# Redesigning an antibody Fv against a PepSY domain-containing protein

The target is a PepSY domain-containing protein from Alphaproteobacteria.

Target sequence: MRKFALIALMAFATPALAEDVTMDSILGTTMQEVQASLTAMGYEVRKAEMEDGMIEVYFVRDGKMGEVYVNPQTGVVTKLELKS

Starting Fv, numbered sequentially along each chain (H: heavy, L: light, target residues unprefixed): VH: EVKLHQSGAELVNPGASVKISCKAPGYNFTYTYIEWVKQRPGHGLEWIGEINTFYGSTNYNEKFKDKATFTADTSSNTAYMQLSSLTSDDSAVYYCAKGIFRYWGQGTTVTVSS VL: DIELTQSPSSMYASLGERVTITCKASQDIIGFLNWFQQKPGKSPKTLIYHSSNLADGVPSRFSGSGSGQDYSLIISSLEFEDMGIYYCLQEYSIPYTFGGGTKLELK

Computed backbone of the complex, before any changes:
Amino acid sequence: MRKFALIALMAFATPALAEDVTMDSILGTTMQEVQASLTAMGYEVRKAEMEDGMIEVYFVRDGKMGEVYVNPQTGVVTKLELKS
Amino acid sequence: EVKLHQSGAELVNPGASVKISCKAPGYNFTYTYIEWVKQRPGHGLEWIGEINTFYGSTNYNEKFKDKATFTADTSSNTAYMQLSSLTSDDSAVYYCAKGIFRYWGQGTTVTVSS
Amino acid sequence: DIELTQSPSSMYASLGERVTITCKASQDIIGFLNWFQQKPGKSPKTLIYHSSNLADGVPSRFSGSGSGQDYSLIISSLEFEDMGIYYCLQEYSIPYTFGGGTKLELK
Repeated sequence: MRKFALIALMAFATPALAEDVTMDSILGTTMQEVQASLTAMGYEVRKAEMEDGMIEVYFVRDGKMGEVYVNPQTGVVTKLELKS
Repeated sequence: EVKLHQSGAELVNPGASVKISCKAPGYNFTYTYIEWVKQRPGHGLEWIGEINTFYGSTNYNEKFKDKATFTADTSSNTAYMQLSSLTSDDSAVYYCAKGIFRYWGQGTTVTVSS
Repeated sequence: DIELTQSPSSMYASLGERVTITCKASQDIIGFLNWFQQKPGKSPKTLIYHSSNLADGVPSRFSGSGSGQDYSLIISSLEFEDMGIYYCLQEYSIPYTFGGGTKLELK
């Protein structure tokens, strides 16, 4: 009696996708890129707008809100506030 | 400093429509939310809804979905709220606000004659 | 809809007194709670956004705190110019909703 064995090609756990946004983060230069970067880090984007020439995004993760400002010329975080 | 300027007071007949404008400085209008708020004595503050000025997408409070219509014109940096089929219950002060309610307009008084 | 219950609905306080106004949400709003001051005949003025952030140009005697369902606005030492009506607003879920207001009068 032949048994067909499906060989699992991967036995590795996927690396944790959640990472912390920091003042050193580079998130992107457009609204779409910045929101996508935060989503990829495990944040839920709540609201995003242009404020005084910066990309400003409000987000939530693990029941905690945060706010980030990003320079659209460089993609660099210029302000970060995380609620504890 | 961002300042929101609203159109002047309106005295209108029942059944008519009115259109209120809300103008912001140009660079702060291109991608934001304009919030609309109603205030009557004895009824406090009520959120009417919002418009995203870049996408033109809207969220209406269900209470006002058949009363209010929002538009935005990025070429003039102006958002608009039209109120239709006016009744005495629509007599109020109407405010616009920007973003997370960070900045407020001066208010527009609408009086529906009886 | 998320209900916001402000307490007290009105109060008298003396100059220099510490004043606390509370806002209780009907569910967890994760700090998406704003505070406004309105003086007679004027538009609302933003004092605190997202629970604890002091808005530009607002005196440092104003502060906000809270999390979950329970939020407070604090005036550390009451000034004459602080008389008016204070409102909270939740910006967590549409429709956004305001508290009923707290009228602050000089004793």

Nothing here is measured in the lab: every structure and outcome is a computational prediction.

## Trial 1

H:I100A + L:G31S + L:Y92W outperforms the starting design in silico and is carried forward. In CDR-L3, L:Trp92 keeps the tyrosine's backbone hydrogen bond and packing with Arg46, and its larger ring also reaches Val60, a plausible source of the gain. H:Ala100 still rests against Tyr58, while L:Ser31 only grazes Met65 and Lys83. Elsewhere, H:Arg102 gains a hydrogen bond to Tyr69 and L:Tyr96 to Lys47, while H:Lys98 loses its salt bridge to Glu49. The credit belongs to the combination.

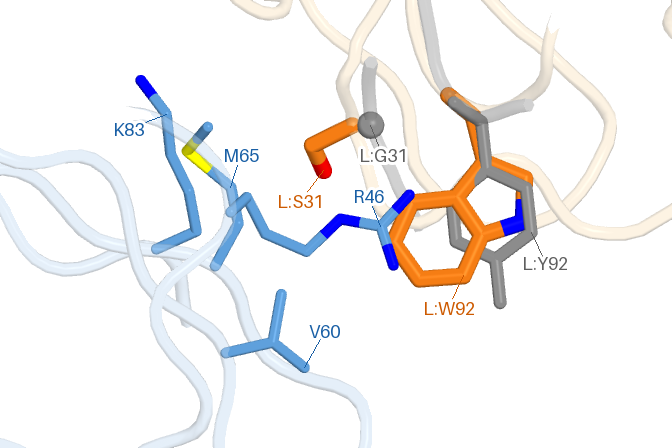
L:Y92W and L:G31S near Arg46, Val60, Met65 and Lys83, with old side chains gray, new ones orange and target residues blue. Dashes in these pictures mark polar contacts in a single prediction; the text counts only contacts that most of the models share.

## Trial 2

With H:Y31N + L:I30V + L:I94F, the modelled interaction gets stronger, making this the best design so far. H:Asn31 in CDR-H1 retains the packing on Met31 and the backbone-to-backbone hydrogen bond with Met50, so a ring seems unnecessary there. L:Val30 still covers Val60, Gly63 and Lys64 but lets go of Met65, and L:Phe94 makes no lasting contact. H:Tyr33 gains a backbone hydrogen bond to Glu49, while L:Glu91 loses its salt bridge to Lys47. These shifts do not clearly explain the gain.

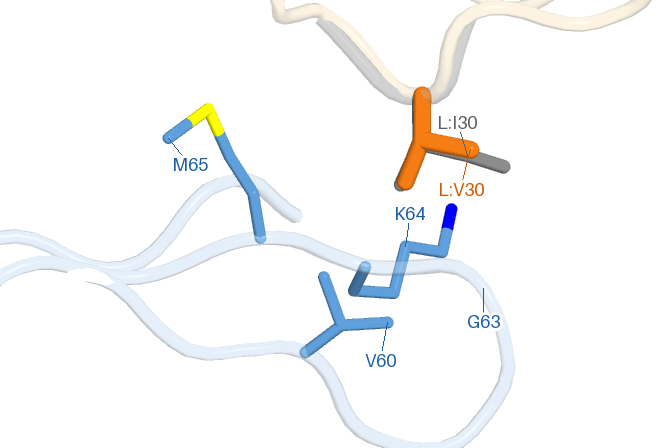
L:I30V beside Val60, Gly63, Lys64 and Met65.

## Trial 3

H:Y33F + H:G99E + L:Y49I is predicted to destabilize the complex severely and is dropped. With no reliable pose, only the old contacts offer clues. H:Tyr33 packs on Lys47, which phenylalanine could also do, though without a hydroxyl. H:Gly99 lies next to Glu49, where a glutamate might bring crowding and repulsion. The framework residue L:Tyr49 only brushes Glu67 and Lys79.

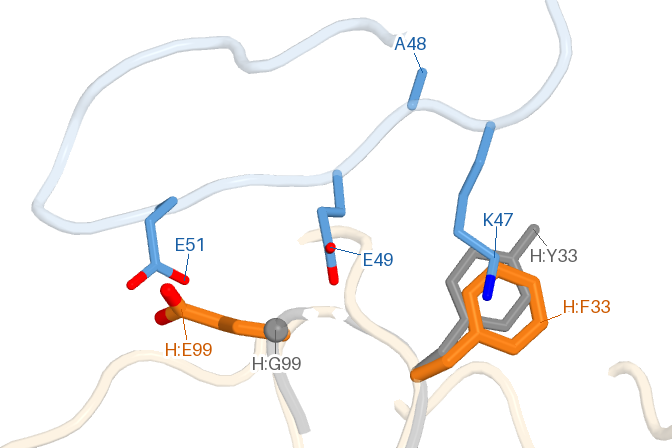
H:Y33F and H:G99E overlaid on the earlier pose, with Lys47, Ala48, Glu49 and Glu51.

## Trial 4

The predicted effect of H:T32V + H:I34V + L:S51A is negative, so the best design so far stands. H:Thr32 hydrogen-bonds to Glu49, whereas valine, similar in shape but lacking the hydroxyl, merely skims Glu49 and Met50. The other two positions have no stable target contact before or after, which makes the lost bond the likeliest cause.

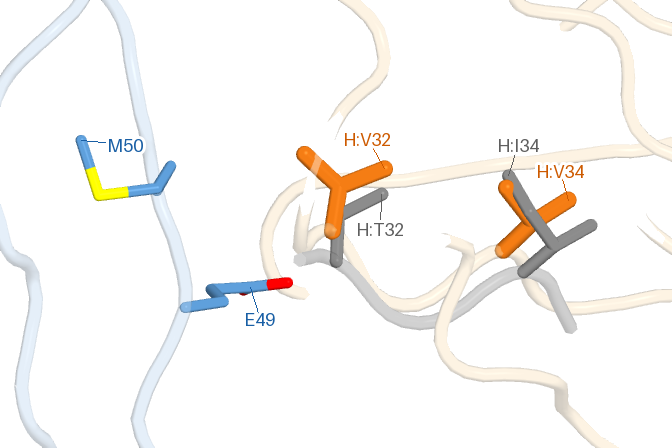
H:T32V and H:I34V near Glu49 and Met50.

## Trial 5

H:E50D + H:R102T + L:W92L underperforms badly in silico and is set aside. The model cannot place this variant with confidence. In CDR-H3, H:Arg102 forms a salt bridge with Glu56 and hydrogen bonds to Tyr58 and Tyr69, a network that short, neutral threonine is unlikely to maintain. The other changes shorten an acid paired with Lys47 and remove the ring lying on Arg46 and Val60. Any of them could matter.

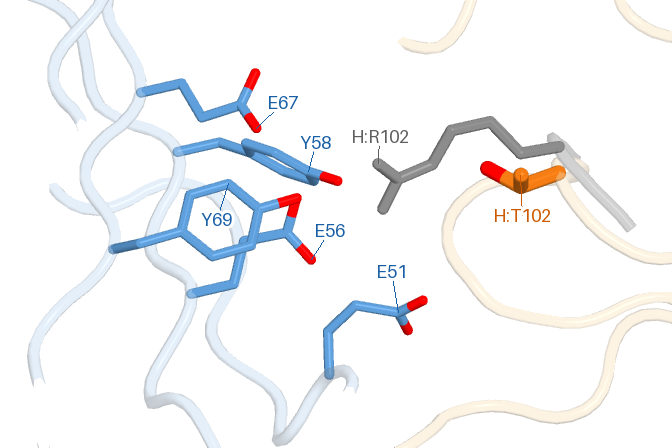
H:R102T overlaid on the earlier pose, with Glu51, Glu56, Tyr58, Glu67 and Tyr69.

## Trial 6

H:T30I + H:N31S + H:E50D is expected to reduce affinity sharply and is not kept. H:Asp50 in CDR-H2 loses the salt bridge to Lys47, presumably because it is a methylene shorter than glutamate. H:Ser31 keeps the backbone bond with Met50 but no longer packs on Met31. H:Ile30, like the threonine, hardly meets Met50. Both variants carrying H:E50D fare poorly, though neither isolates it.

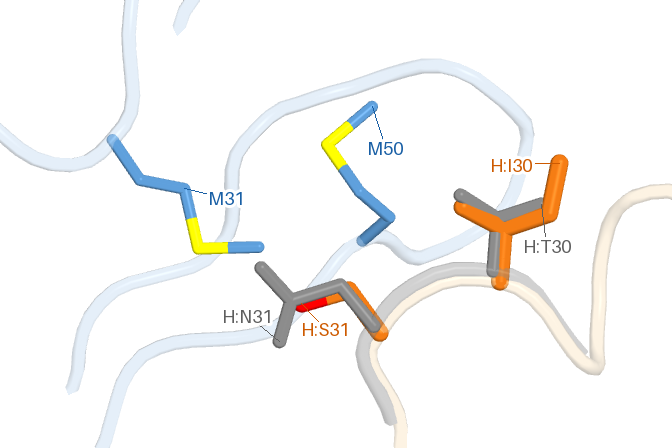
H:N31S and H:T30I beside Met31 and Met50.

## Trial 7

For H:Y33L + H:E50N + L:Y96R, the predicted effect is strongly negative, and the changes are discarded. No dependable pose emerges, but all three original residues contact Lys47: H:Tyr33 by packing, H:Glu50 by a salt bridge and L:Tyr96 by a hydrogen bond. Removing a ring and an acid while adding a positive charge probably makes this pocket inhospitable to lysine.

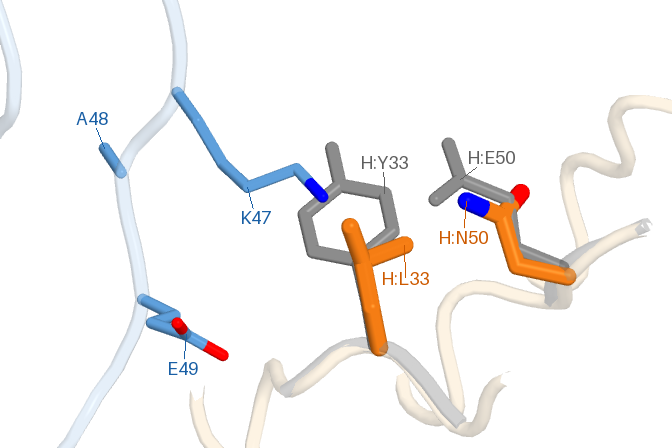
H:Y33L and H:E50N overlaid on the earlier pose, with Lys47, Ala48 and Glu49.

## Trial 8

The modelled interaction gets much weaker with H:N28A + L:S31N + L:Y96L, which is also dropped. Its placement is uncertain. Alanine cannot reproduce the hydrogen bond from H:Asn28 to the Asp52 backbone, nor leucine that from L:Tyr96 to Lys47. Asparagine also adds bulk where L:Ser31 now sits against Met65.

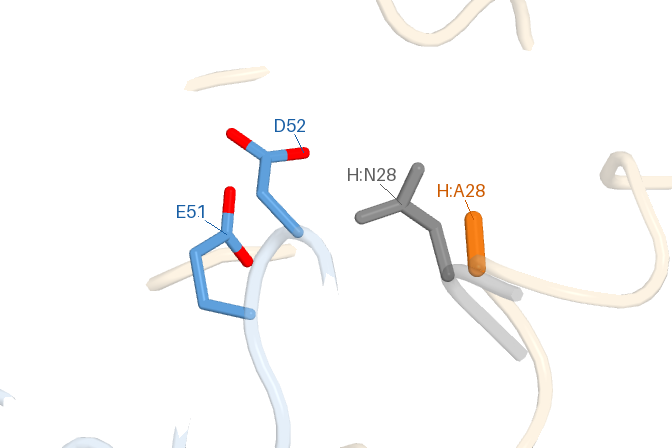
H:N28A overlaid on the earlier pose, with Glu51 and Asp52.

## Trial 9

H:N52Q + H:S57E is predicted to stabilize the complex and becomes the best design so far. Neither original CDR-H2 residue holds a target contact, and H:Gln52 makes none either. H:Glu57 lightly touches Arg2, Lys3 and Phe4, where an acid may suit the basic N-terminus even without a salt bridge. L:Glu91 also regains its bridge to Lys47, so the benefit may be partly indirect.

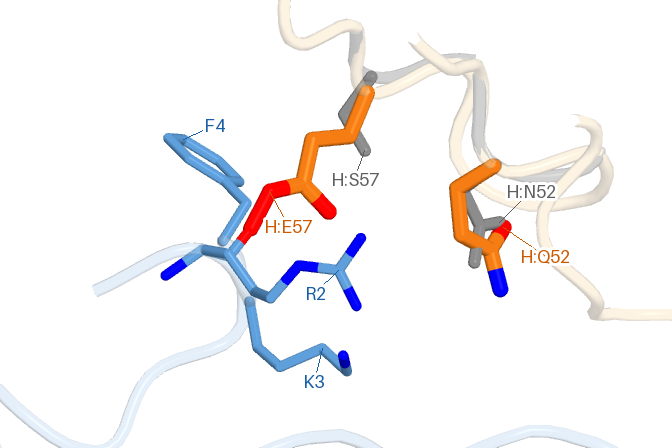
H:S57E and H:N52Q with Arg2, Lys3 and Phe4, the old binder overlaid on the new pose.

## Trial 10

H:N28A + L:N53D leaves the predicted interaction essentially unchanged and is not adopted. L:Asn53 in CDR-L2 hydrogen-bonds to Glu81 and Lys83. Aspartate forms a salt bridge with Lys83 but sits close to Glu67 and Glu81, so attraction and repulsion may cancel. H:Ala28 gives up what is by now a faint contact with Asp52, and H:Tyr27 loses its packing there. This tolerance points toward the light-chain changes in trial 8, although the background differs.

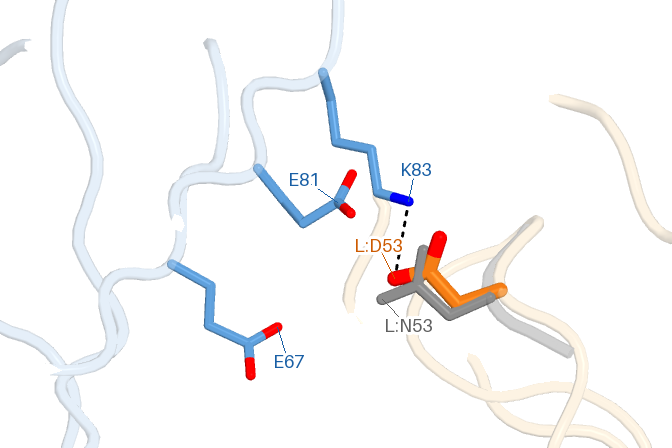
L:N53D among Glu67, Glu81 and Lys83.

## Trial 11

H:T30K + L:H50L is expected to reduce affinity substantially, so it goes no further. L:Leu50 preserves the histidine's packing on Tyr58 and Met65 and its backbone hydrogen bond to Lys83, while H:Lys30 stays marginal to Met50. Packing is lost between H:Tyr27 and Asp52 and between L:Ser31 and Met65. The contacts do not account well for so large a drop.

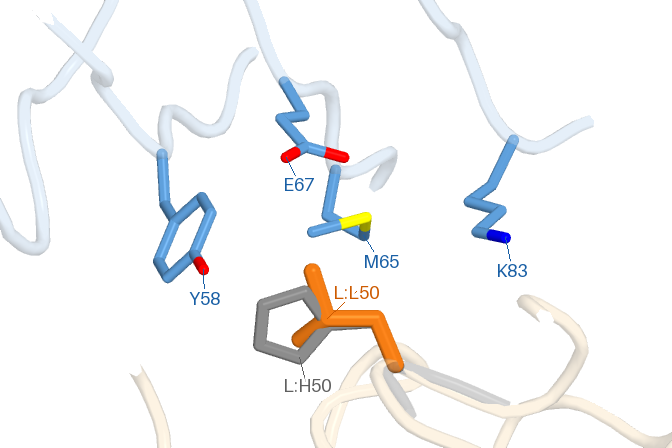
L:H50L with Tyr58, Met65, Glu67 and Lys83.

## Trial 12

L:N53D + L:S93E performs about the same in silico, and the best design so far is retained. L:Asp53 again trades its hydrogen bonds for a bridge to Lys83 with acidic neighbours. L:Glu93 just reaches Arg46, which the serine did not, but forms no salt bridge. Placing an acid near a base is apparently not enough.

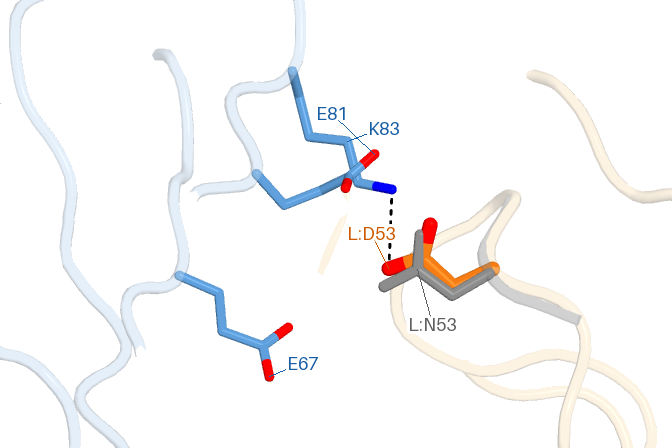
L:N53D beside Lys83, Glu67 and Glu81.

## Trial 13

H:Y33Q + L:V30F + L:H50I is predicted to destabilize the complex greatly and is rejected. There is no trustworthy pose. Glutamine removes the H:Tyr33 ring from Lys3 and Lys47, phenylalanine may be too bulky against Val60, Gly63 and Lys64, and isoleucine replaces a flat, polar ring on Tyr58 and Met65. Their separate costs are unknown.

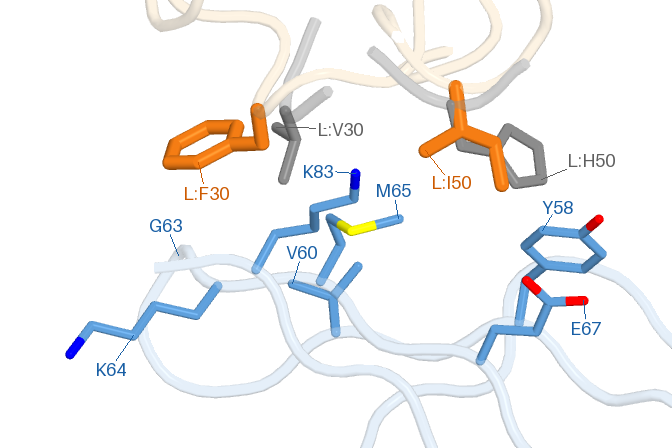
L:H50I and L:V30F with Tyr58, Val60, Gly63, Lys64, Met65, Glu67 and Lys83.

## Trial 14

H:E35Q + H:R102W + L:V30Y falls far behind in silico and is not carried forward. The model finds no convincing arrangement. Neutral glutamine cannot keep the H:Glu35 salt bridge to Lys47, and tryptophan cannot replace the H:Arg102 charge opposite Glu56. Tyrosine again puts a large ring where the compact L:Val30 fits.

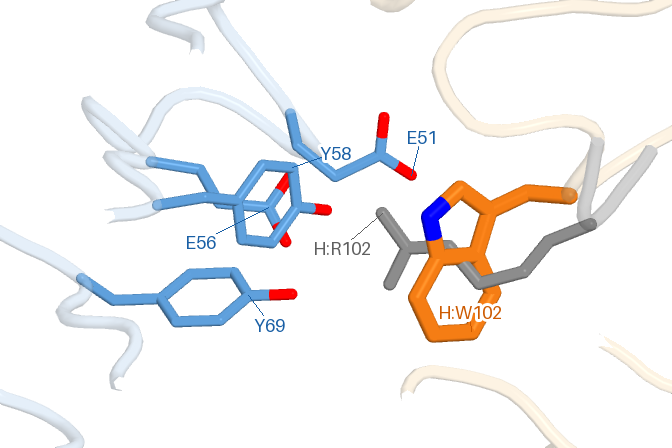
H:R102W overlaid on the earlier pose, with Glu51, Glu56, Tyr58 and Tyr69.

## Trial 15

H:N28K + L:Y96P has a large negative predicted effect and is discarded, even though H:Lys28 makes new salt bridges to Glu51 and Asp52. L:Tyr96, whose hydrogen bond now goes to Arg2, loses that contact as proline, and L:Glu91 parts from Lys47. Proline may distort CDR-L3, outweighing exposed ion pairs at the rim.

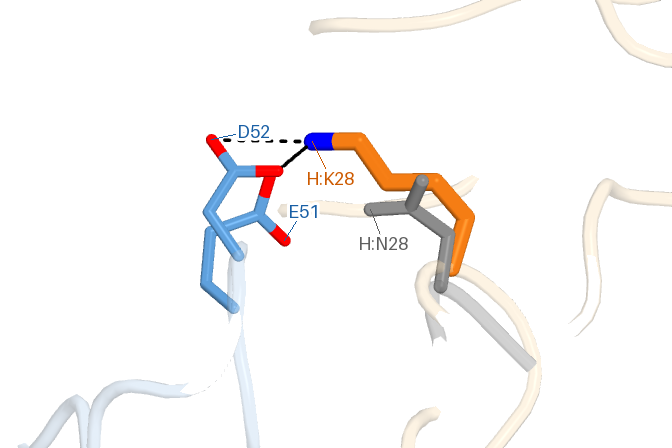
H:N28K beside Glu51 and Asp52.

## Trial 16

With H:Y27H + L:F94D, the modelled interaction is about as strong as before, and neither change is kept. The replacements lose the packing of H:Tyr27 on Asp52 and of L:Phe94 on Arg2, and L:Glu91 loses its bridge to Lys47. Meanwhile, L:His50 gains a hydrogen bond to Glu67 and L:Tyr96 to Lys47. Either the lost contacts matter little or the new ones compensate.

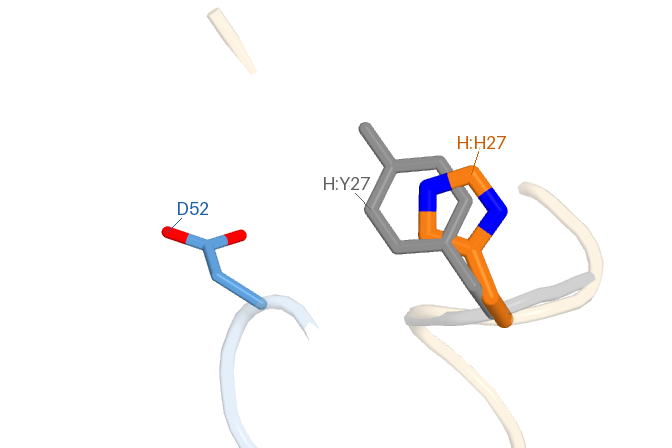
H:Y27H near Asp52.

## The final design

The overall best comes from trial 9 and carries H:Y31N + H:N52Q + H:S57E + H:I100A + L:I30V + L:G31S + L:Y92W + L:I94F. It far outperforms the start in silico, with a confidently predicted interface.

Final sequence: VH: EVKLHQSGAELVNPGASVKISCKAPGYNFTNTYIEWVKQRPGHGLEWIGEIQTFYGETNYNEKFKDKATFTADTSSNTAYMQLSSLTSDDSAVYYCAKGAFRYWGQGTTVTVSS VL: DIELTQSPSSMYASLGERVTITCKASQDIVSFLNWFQQKPGKSPKTLIYHSSNLADGVPSRFSGSGSGQDYSLIISSLEFEDMGIYYCLQEWSFPYTFGGGTKLELK

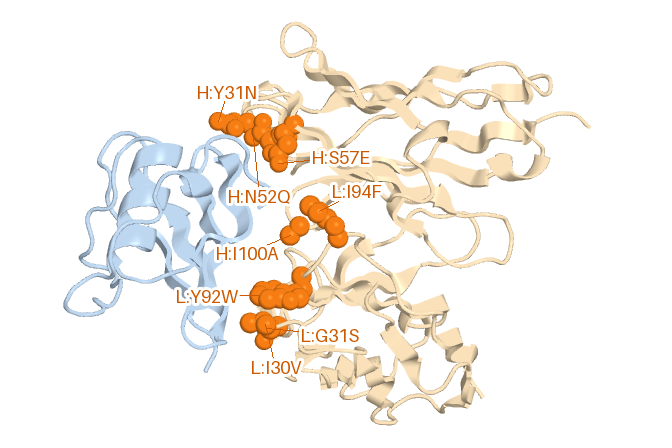
The final complex, with the target pale blue, the binder pale orange and side chains that differ from the start as orange spheres.

## What this target wants

Because changes came in groups, preferences at single positions are inferences. The predictions favor an acidic, aromatic pocket for Lys47, with H:Glu35 and L:Glu91 pairing with the charge and H:Tyr33 packing alongside. H:Glu50 and L:Tyr96 also look worth keeping: although neither holds Lys47 in the final model, every variant replacing them fares much worse.

The target's acidic strands favor complementary partners: H:Arg102 for Glu56 and the adjacent Tyr58 and Tyr69, H:Lys98 and H:Tyr103 for Glu51, and the H:Thr32 hydroxyl for Glu49. H:Asn31 pairs with the Met50 backbone while still reaching Met31.

Across Arg46, Tyr58, Val60 and Met65, the models favor rings at L:Trp92, L:Phe32 and L:His50, with compact residues at L:Val30 and L:Ser31. L:Ser52 and L:Asn53 provide polar contacts to Lys83.

The predictions argue against shortening or neutralizing the acids around Lys47, adding positive charge there, replacing H:Arg102, introducing an acid at H:Gly99 or putting a large ring at L:Val30. Extra charge at the rim is no sure gain: it accompanies an improvement at H:Glu57, but none at H:Lys28, L:Asp53 or L:Glu93.